# Side-chain swaps in a nanobody against a GYD domain-containing protein

The target is a GYD domain-containing protein from a SAR202 cluster bacterium.

Target sequence: MPRFILELAPSNGFYKSLVDNPRDRMTELAPVMQQAGLTWEQRYYVVGENKLIDIVSGDSDAVQALLLAVMSSPGFASATCRQITTSAETVPILQRAKESSFRPPSSS

Starting nanobody, numbered sequentially along the chain: QVQLVESGGGLVQPGGRLRLSCAASGFLKGFLALQWYRQSPGTERELVAAIYILEDVTDYGDSVKGRFTISRDNAKTTVYLEMNSLKPEDTATYYCSARNFKGEYWGRGTQVTVSS

Predicted starting complex, target first:
């Protein structure tokens, strides 16, 4: 299942809401992510920056739909998404690359 | 599936207040946005207020900012619109809506009339 790193910059008011009422947004938003068909591994708050990092997995069109929904509303100033793989997930990909490598011209 | 039913509309004097409620037949979990729209005869529907769930923010139309407040209960089954300092221009049919990845769901509306 494809895995993605989402980097989000919330608009003003997001942190005030959480400071005024401290809570775990992953628990609160779990039904939304399930409705989107996504597995949400973890959210990180980047210390010293206006940036959230979410690690999610699911079909790429499901992730794109979530991202477009986020970008169509006023609550985030920016959003980016990149596909990522773990070290272990990358092993079979490396094996495929090895078998697909260009074979140099024969030397005698 | 979600069915939405608005209530709390009525006739009120200018400067008065009303509280609209939107009861959901199902739980409102899993939605991206919970919204109030209004429409006067001969006009397009306009956004009055919204809760954006992923962003944890509220937003308001310019003409109602500072006078109206959108909220929802802790059980997430009811959406409210507190309407203060009502003006004749606020006269409209008010609609509750909820949006998820599958579509947009609408109530049938409740009439608000602001008149002397």
């Amino acid at each position: 299942m494809p895995r993605f790193i989402l980097e989000l910059a919330p608009s003003n008011g997001f942190y005030k809401s959480l400071v005024d009422n401290p809570r775990d947004r992953m628990t609160e938003l779990a039904p939304v992510m399930q409705q989107a068909g996504l597995t949400w591994e973890q959210r990180y708050y980047v210390v010293g920056e206006n940036k959230l990092i979410d690690i999610v997995s699911g079909d790429s069109d499901a992730v794109q739909a979530l991202l477009l929904a986020v970008m169509s509303s006023p609550g985030f100033a920016s959003a980016t998404c990149r596909q990522i793989t773990t070290s272990a997930e990358t092993v079979p990909i490396l094996q495929r690359a090895k078998e697909s490598s260009f074979r140099p011209p024969s030397s005698s | 599936q979600v069915q939405l039913v608005e209530s709390g509309g009525g006739l009120v004097q200018p400067g008065g207040r009303l509280r609209l409620s939107c009861a959901a037949s199902g739980f409102l979990k899993g939605f991206l946005a919970l919204q109030w729209y209004r429409q006067s005869p001969g006009t397009e529907r306009e956004l009055v207020a919204a809760i954006y769930i992923l962003e944890d923010v509220t937003d308001y139309g310019d003409s109602v900012k500072g006078r109206f407040t959108i909220s929802r209960d802790n059980a997430k089954t009811t959406v409210y619109l507190e309407m203060n300092s009502l003006k004749p221009e606020d006269t409209a049919t008010y609609y509750c809506s909820a949006r998820n990845f599958k579509g947009e769901y609408w109530g049938r509306g409740t009439q608000v009339t602001v008149s002397s």

All structures and effects on binding described here were computed, and none was measured in a laboratory.

## Step 1: lysine 102 to serine

Swapping lysine 102 to serine in CDR3 left predicted binding about the same. Both side chains only grazed the target's Gln35, which suggests that the lysine's length and charge contributed little. The starting design remained the parent.

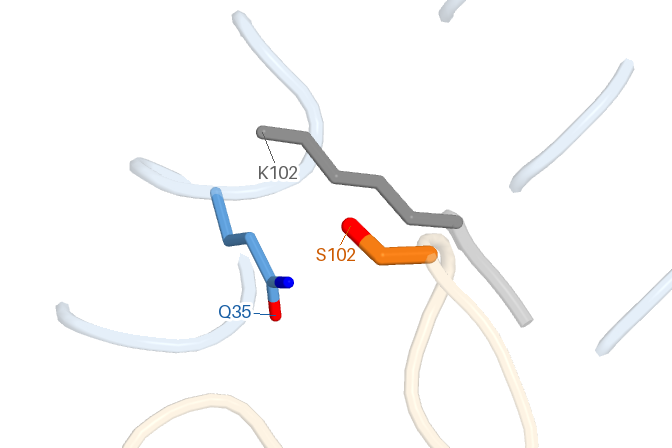
Lysine 102 to serine beside Gln35, with the old side chain in gray, the new one in orange and target residues in blue. Throughout, dashed lines are the polar contacts of just the one model drawn; only those that persist from model to model count as bonds in the text.

## Step 2: glutamate 55 to methionine

Changing glutamate 55 to methionine in CDR2 was favored by the calculation. The glutamate had hydrogen-bonded to the target's Ser73 and rested against Gly75 and Phe76, whereas methionine reached the target's Pro10 and Val70. The binder's Leu54 also gained contact with Leu66 and Val70.

A flexible, nonpolar side chain probably suited this greasy patch better than a charged one, enough to offset a lost salt bridge between the binder's Asp56 and the target's Arg25. This design became the parent.

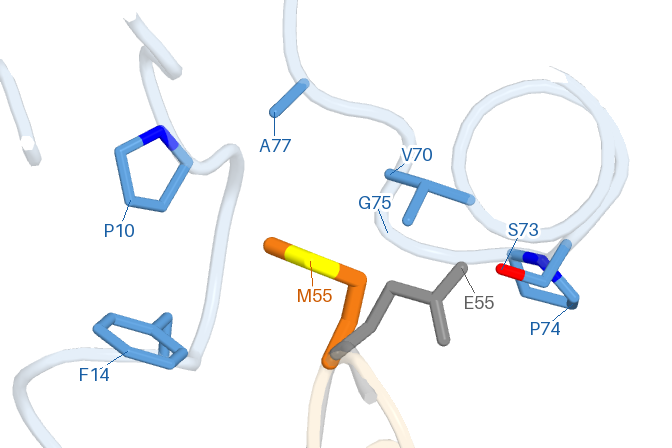
Glutamate 55 to methionine, near the target's Pro10, Val70, Ser73 and Gly75.

## Step 3: leucine 32 to phenylalanine

With leucine 32 changed to phenylalanine in CDR1, predicted binding was far stronger. Both residues lay against Ala69 on a target helix. Elsewhere, the binder's Leu54 left the target's Leu29, and framework Arg72 no longer sat close to the like-charged Arg25 of the target.

The larger ring may have filled the space over the small alanine more completely, though the contacts alone do not explain so large a gain. The swap was carried forward alongside Met55.

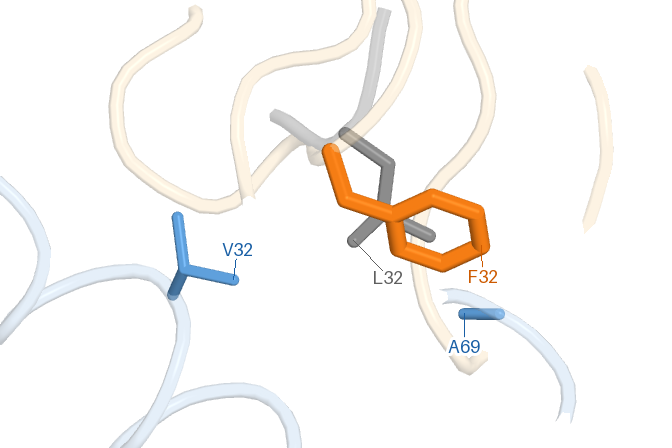
Leucine 32 to phenylalanine, with the target's Val32 and Ala69.

## Step 4: isoleucine 53 to threonine

The CDR2 swap of isoleucine 53 to threonine was predicted to be tolerated, without a gain. Either residue hydrogen-bonded to the target's Arg25 through the backbone, which may be why the side chain mattered little. A salt bridge from the binder's Arg72 to the target's Glu28 disappeared at no apparent cost. The parent kept Ile53.

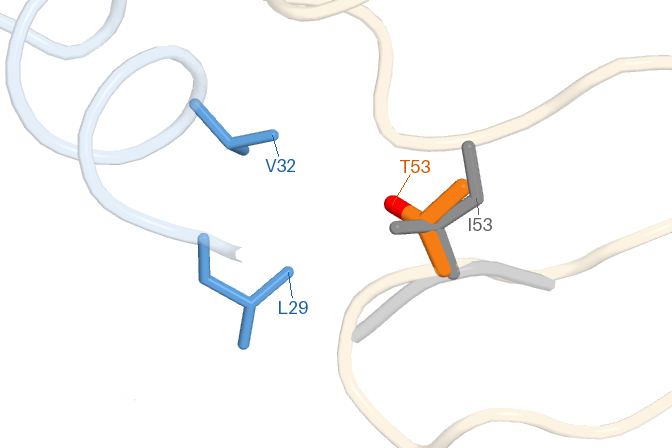
Isoleucine 53 to threonine, near the target's Leu29 and Val32.

## Step 5: leucine 54 to glutamate

Replacing leucine 54 with glutamate in CDR2 was strongly disfavored by the calculation. Leucine had made a backbone hydrogen bond to the target's Arg25 and nestled against Leu66, Ala69 and Val70. The variant could not be placed reliably on the target, so its contacts are unknown. Burying a charge against that nonpolar helix face would plausibly be costly, and Leu54 stayed.

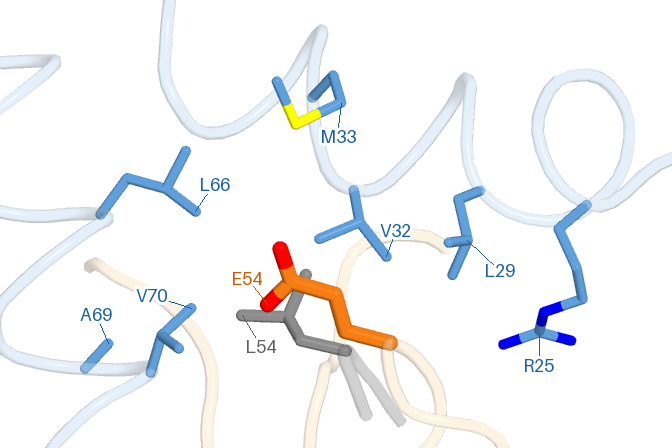
Leucine 54 to glutamate, with the target's Arg25, Leu66, Ala69 and Val70.

## Step 6: lysine 29 to glutamine

Lysine 29 to glutamine, in CDR1, made no real difference to predicted binding. Glutamine leaned on the target's Pro31 just as lysine had, so the positive charge seemed unnecessary for that contact. The parent was unchanged.

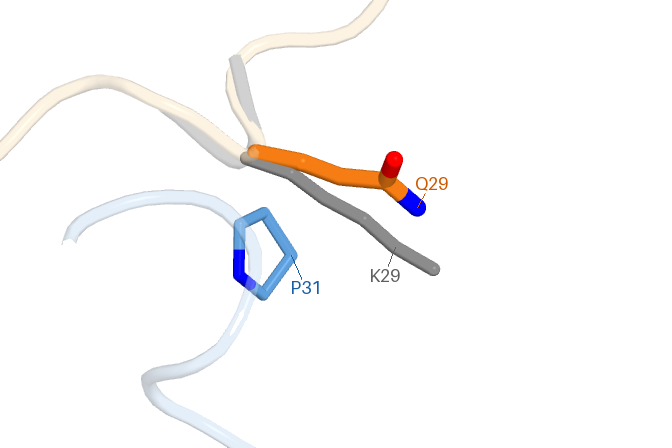
Lysine 29 to glutamine, beside the target's Pro31.

## Step 7: aspartate 56 to tyrosine

The design with aspartate 56 changed to tyrosine in CDR2 was predicted to bind far worse. Aspartate had formed a hydrogen bond with the target's Ser17 and a salt bridge with Arg23, while lying against Arg25. Tyrosine offered only packing against Phe14 and Ser17, apparently a poor substitute for a negative charge beside two arginines. The swap was dropped.

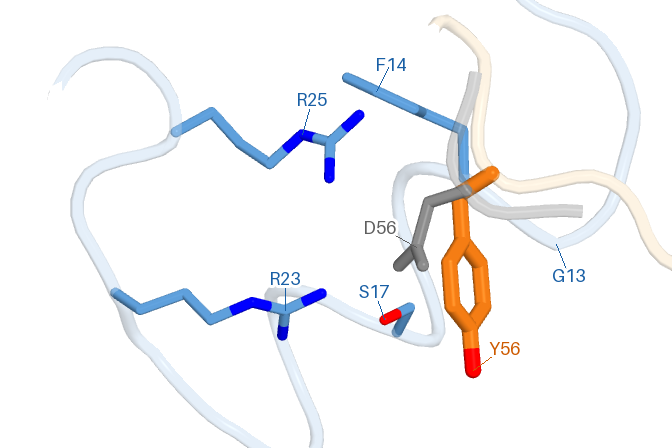
Aspartate 56 to tyrosine, among the target's Phe14, Ser17, Arg23 and Arg25.

## Step 8: asparagine 100 to glutamine

Lengthening asparagine 100 to glutamine in CDR3 gave what was expected to be a weaker binder. Both amides touched the target's Gln35, so the contacts do not account for the loss. The extra methylene may have fitted the loop less well. Asn100 was retained.

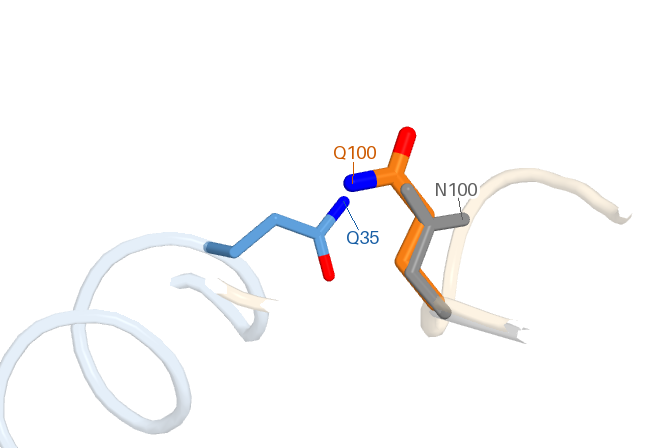
Asparagine 100 to glutamine, next to the target's Gln35.

## Step 9: methionine 55 to phenylalanine

Predicted binding held level when methionine 55 was swapped to phenylalanine. The ring kept methionine's contacts with the target's Pro10, Val70 and Gly75 and added Phe14, Ser73 and Phe76. However, the binder's Tyr52, Leu54 and Asp59 each lost a contact, and its Asp56 approached the like-charged Glu28 of the target. Gains and losses may have cancelled, and the parent kept Met55.

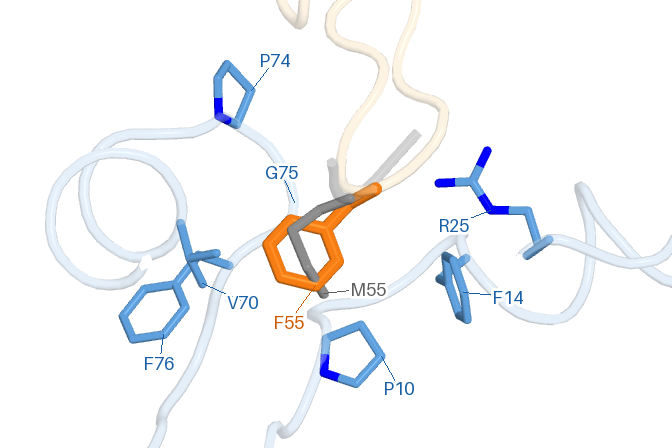
Methionine 55 to phenylalanine, with the target's Pro10, Phe14, Val70, Gly75 and Phe76.

## Step 10: glycine 30 to proline

Glycine 30 to proline, in CDR1, was predicted to be neutral. Glycine had only brushed the target's Pro31, Val32 and Gln35. Proline sat against all three and made a backbone hydrogen bond to Gln35, while the binder's Lys29 lost its hold on Pro31. The closer fit brought no net benefit and was not adopted.

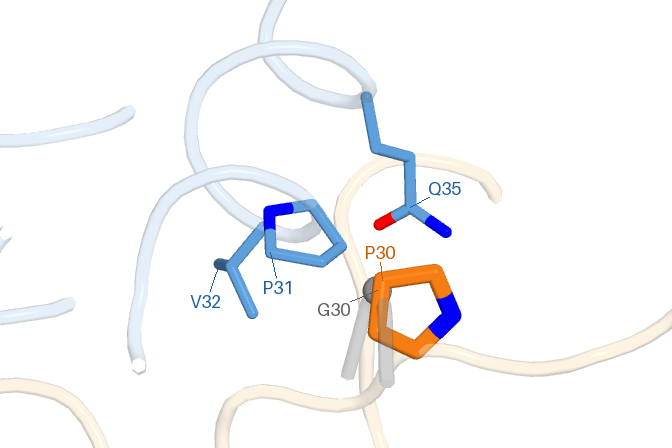
Glycine 30 to proline, facing the target's Pro31, Val32 and Gln35.

## Step 11: glycine 30 to serine

The calculation neither favored nor disfavored glycine 30 to serine. Serine made firmer contact than glycine with the target's Pro31 and Gln35. As with proline, the position seemed to have room for a small side chain without needing one. Gly30 remained.

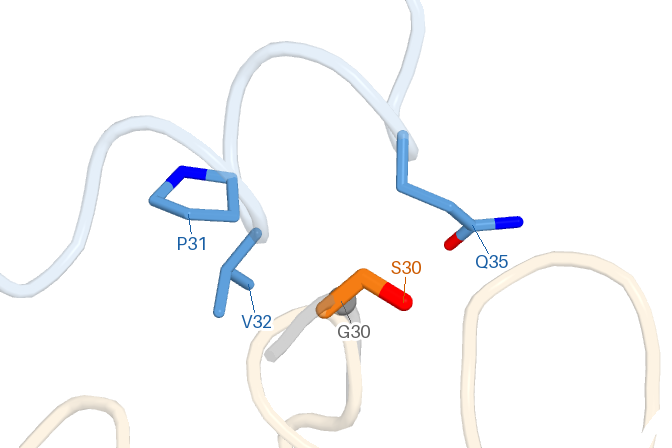
Glycine 30 to serine, facing the target's Pro31, Val32 and Gln35.

## Step 12: phenylalanine 101 to isoleucine

Swapping phenylalanine 101 to isoleucine in CDR3 was predicted to be very damaging. Phenylalanine had spanned two helical stretches of the target, touching Gln35, Ala36, Ala65, Leu66 and Ala69, with a backbone hydrogen bond to Gln35. Isoleucine kept only the packing against Gln35 and Ala65.

The binder's Leu54 also lost Leu66 and Ala69, and its Met55 lost Val70, suggesting that the ring helped seat CDR2 as well. The parent kept Phe101.

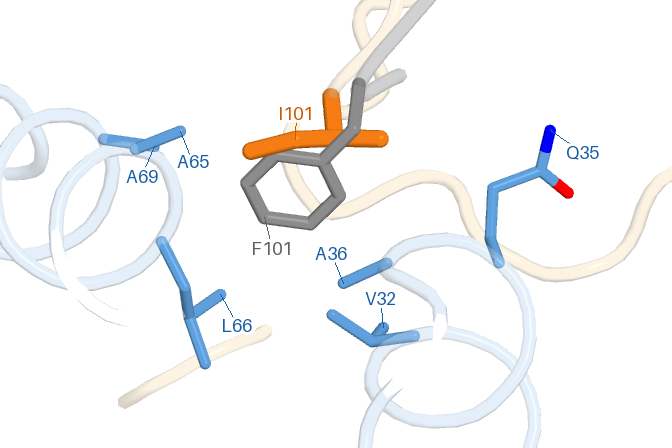
Phenylalanine 101 to isoleucine, among the target's Gln35, Ala36, Ala65, Leu66 and Ala69.

## Step 13: phenylalanine 101 to leucine

With phenylalanine 101 changed to leucine, predicted binding was far weaker. Leucine reached only the target's Ala36 and Ala65, and the hydrogen bond to Gln35 was gone. The binder's Leu54 traded Ala69 for the target's Val32. Since both aliphatic replacements fell short, this alanine-lined surface appeared to need a broad ring as well as hydrophobicity. The swap was discarded.

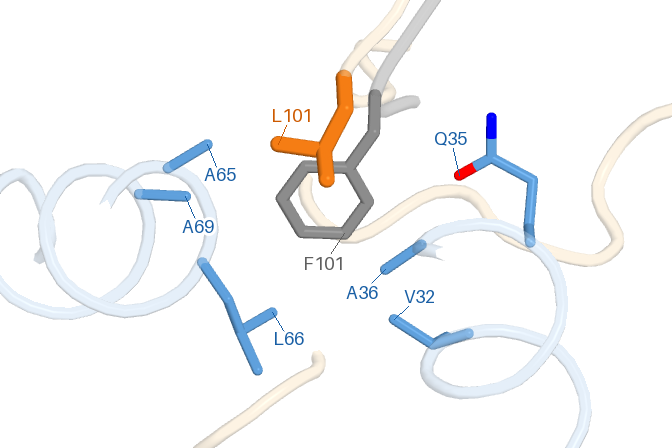
Phenylalanine 101 to leucine, among the target's Gln35, Ala36, Ala65, Leu66 and Ala69.

## Step 14: aspartate 56 to glutamine

Aspartate 56 to glutamine was disfavored by the calculation. Glutamine hydrogen-bonded to the target's Ser17 and Arg23 and lay against Phe14, Leu18 and Arg25, but it could not form aspartate's salt bridge. Keeping the polar bonds may explain why it cost less than tyrosine, while both losses pointed to the value of the charge. Asp56 stayed.

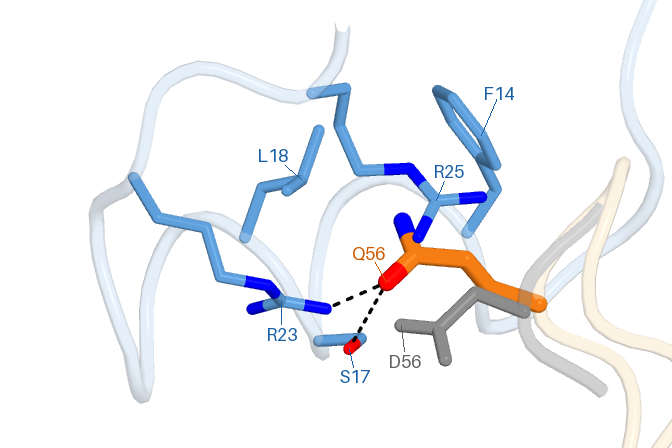
Aspartate 56 to glutamine, with the target's Phe14, Ser17, Leu18, Arg23 and Arg25.

## Step 15: asparagine 100 to isoleucine

Changing asparagine 100 to isoleucine produced a design expected to be a much weaker binder. Contact with the target's Gln35 persisted, but the binder's Leu54 shifted from Ala69 to the target's Leu29, and its Arg72 came near the like-charged Arg23 and Arg25.

Together with the glutamine result, this hinted that asparagine's compact, polar shape supported the loop or the overall pose. The parent was unchanged.

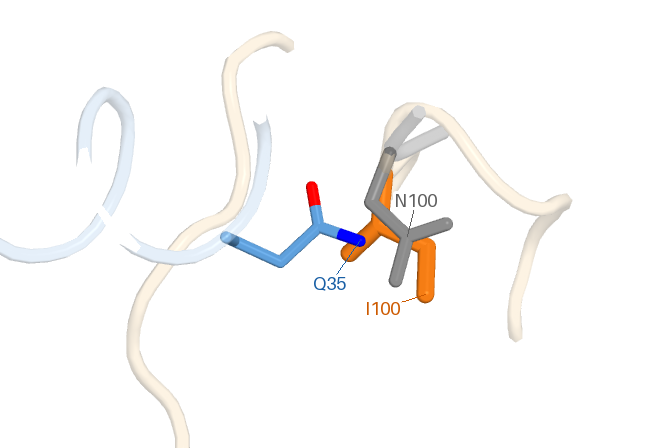
Asparagine 100 to isoleucine, next to the target's Gln35.

## Step 16: lysine 29 to aspartate

Reversing a charge by swapping lysine 29 to aspartate was predicted to be advantageous. Aspartate rested on the target's Pro31 as lysine had, and the binder's Arg72 lost its salt bridge to the target's Glu28. These contacts do not explain the gain. Because glutamine had changed nothing, the shorter side chain or negative charge probably mattered more than the removal of lysine. This design became the parent.

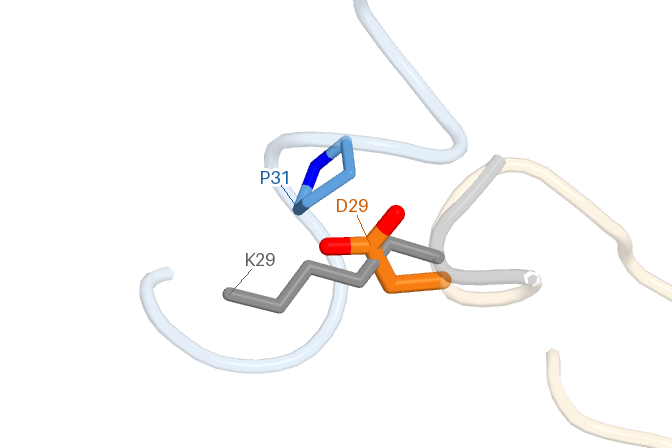
Lysine 29 to aspartate, beside the target's Pro31.

## Step 17: aspartate 59 to serine

The design with aspartate 59 changed to serine in CDR2 was predicted to bind about as well as the parent. Aspartate had leaned on Pro74 in a target loop, which serine scarcely reached, and the binder's Met55 lost contact with Phe76. Neither contact appeared essential. The parent kept Asp59.

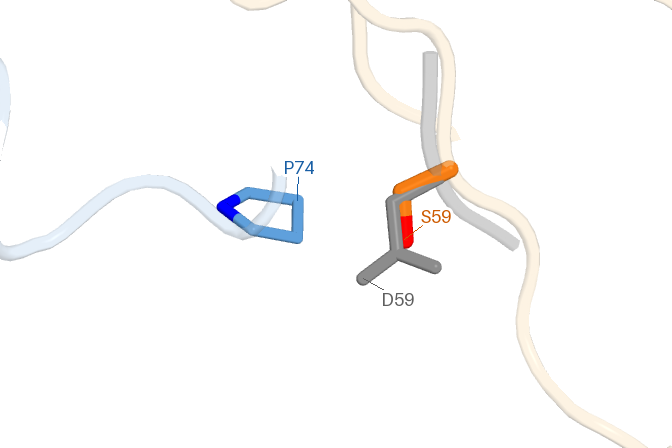
Aspartate 59 to serine, near the target's Pro74.

## Step 18: aspartate 29 to tyrosine

Predicted binding weakened when aspartate 29 was swapped to tyrosine. The ring gave up the target's Pro31 and only skimmed Gln35. The binder's Met55 lost Phe76, and the returning salt bridge from its Arg72 to the target's Glu28 did not compensate. Tyrosine was perhaps too bulky to sit where the other residues had, and Asp29 was retained.

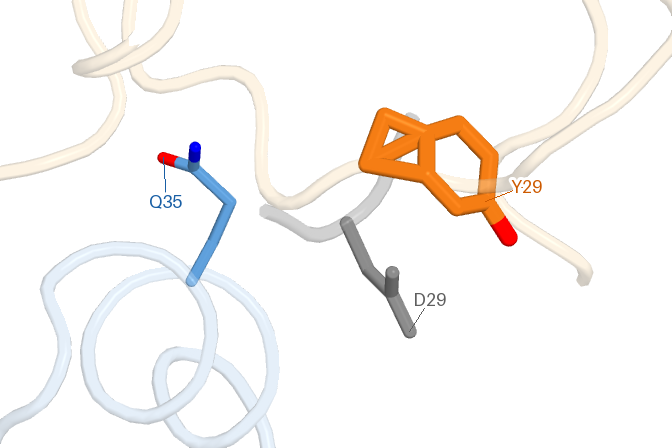
Aspartate 29 to tyrosine near the target's Gln35, with the old binder laid onto the new pose.

## The resulting design

The best design came from step 16 and carried three swaps: glutamate 55 to methionine, leucine 32 to phenylalanine and lysine 29 to aspartate. It was predicted to bind far better than the starting nanobody, with a confidently modelled interface.

Final sequence: QVQLVESGGGLVQPGGRLRLSCAASGFLDGFFALQWYRQSPGTERELVAAIYILMDVTDYGDSVKGRFTISRDNAKTTVYLEMNSLKPEDTATYYCSARNFKGEYWGRGTQVTVSS

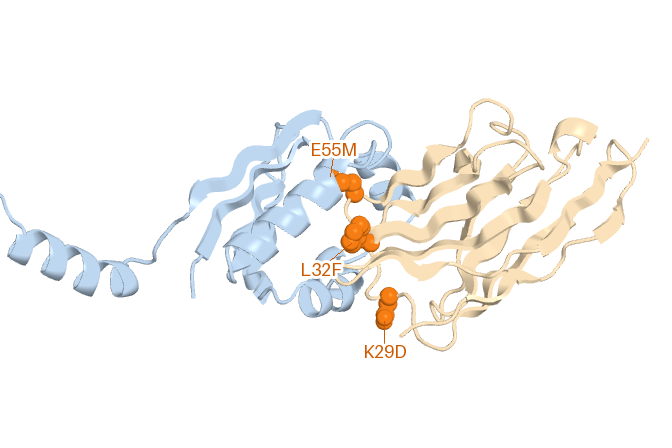
The whole final complex, with the target in pale blue, the binder in pale orange and side chains that differ from the start as orange spheres.

## What this target wants from a binder

The predictions favored nonpolar coverage of the target's helix from Ala65 to Val70. On the binder, that meant aromatic rings at 32 and 101, leucine at 54, and methionine or phenylalanine at 55, reaching toward the target's Pro10. Around this core, they favored Asp56 against the target's Ser17 and Arg23, Asn100 beside Gln35, and Asp29 on Pro31. Binder positions 30, 53, 59 and 102 accepted the swaps tried without improving.

The calculations argued against glutamate at 54 or 55, smaller aliphatic residues at 101, neutral replacements at 56, a longer or nonpolar residue at 100, and tyrosine at 29. Extra contacts alone did not ensure better predicted binding, so a swap is best judged by its chemistry and by what its neighbors gain or lose.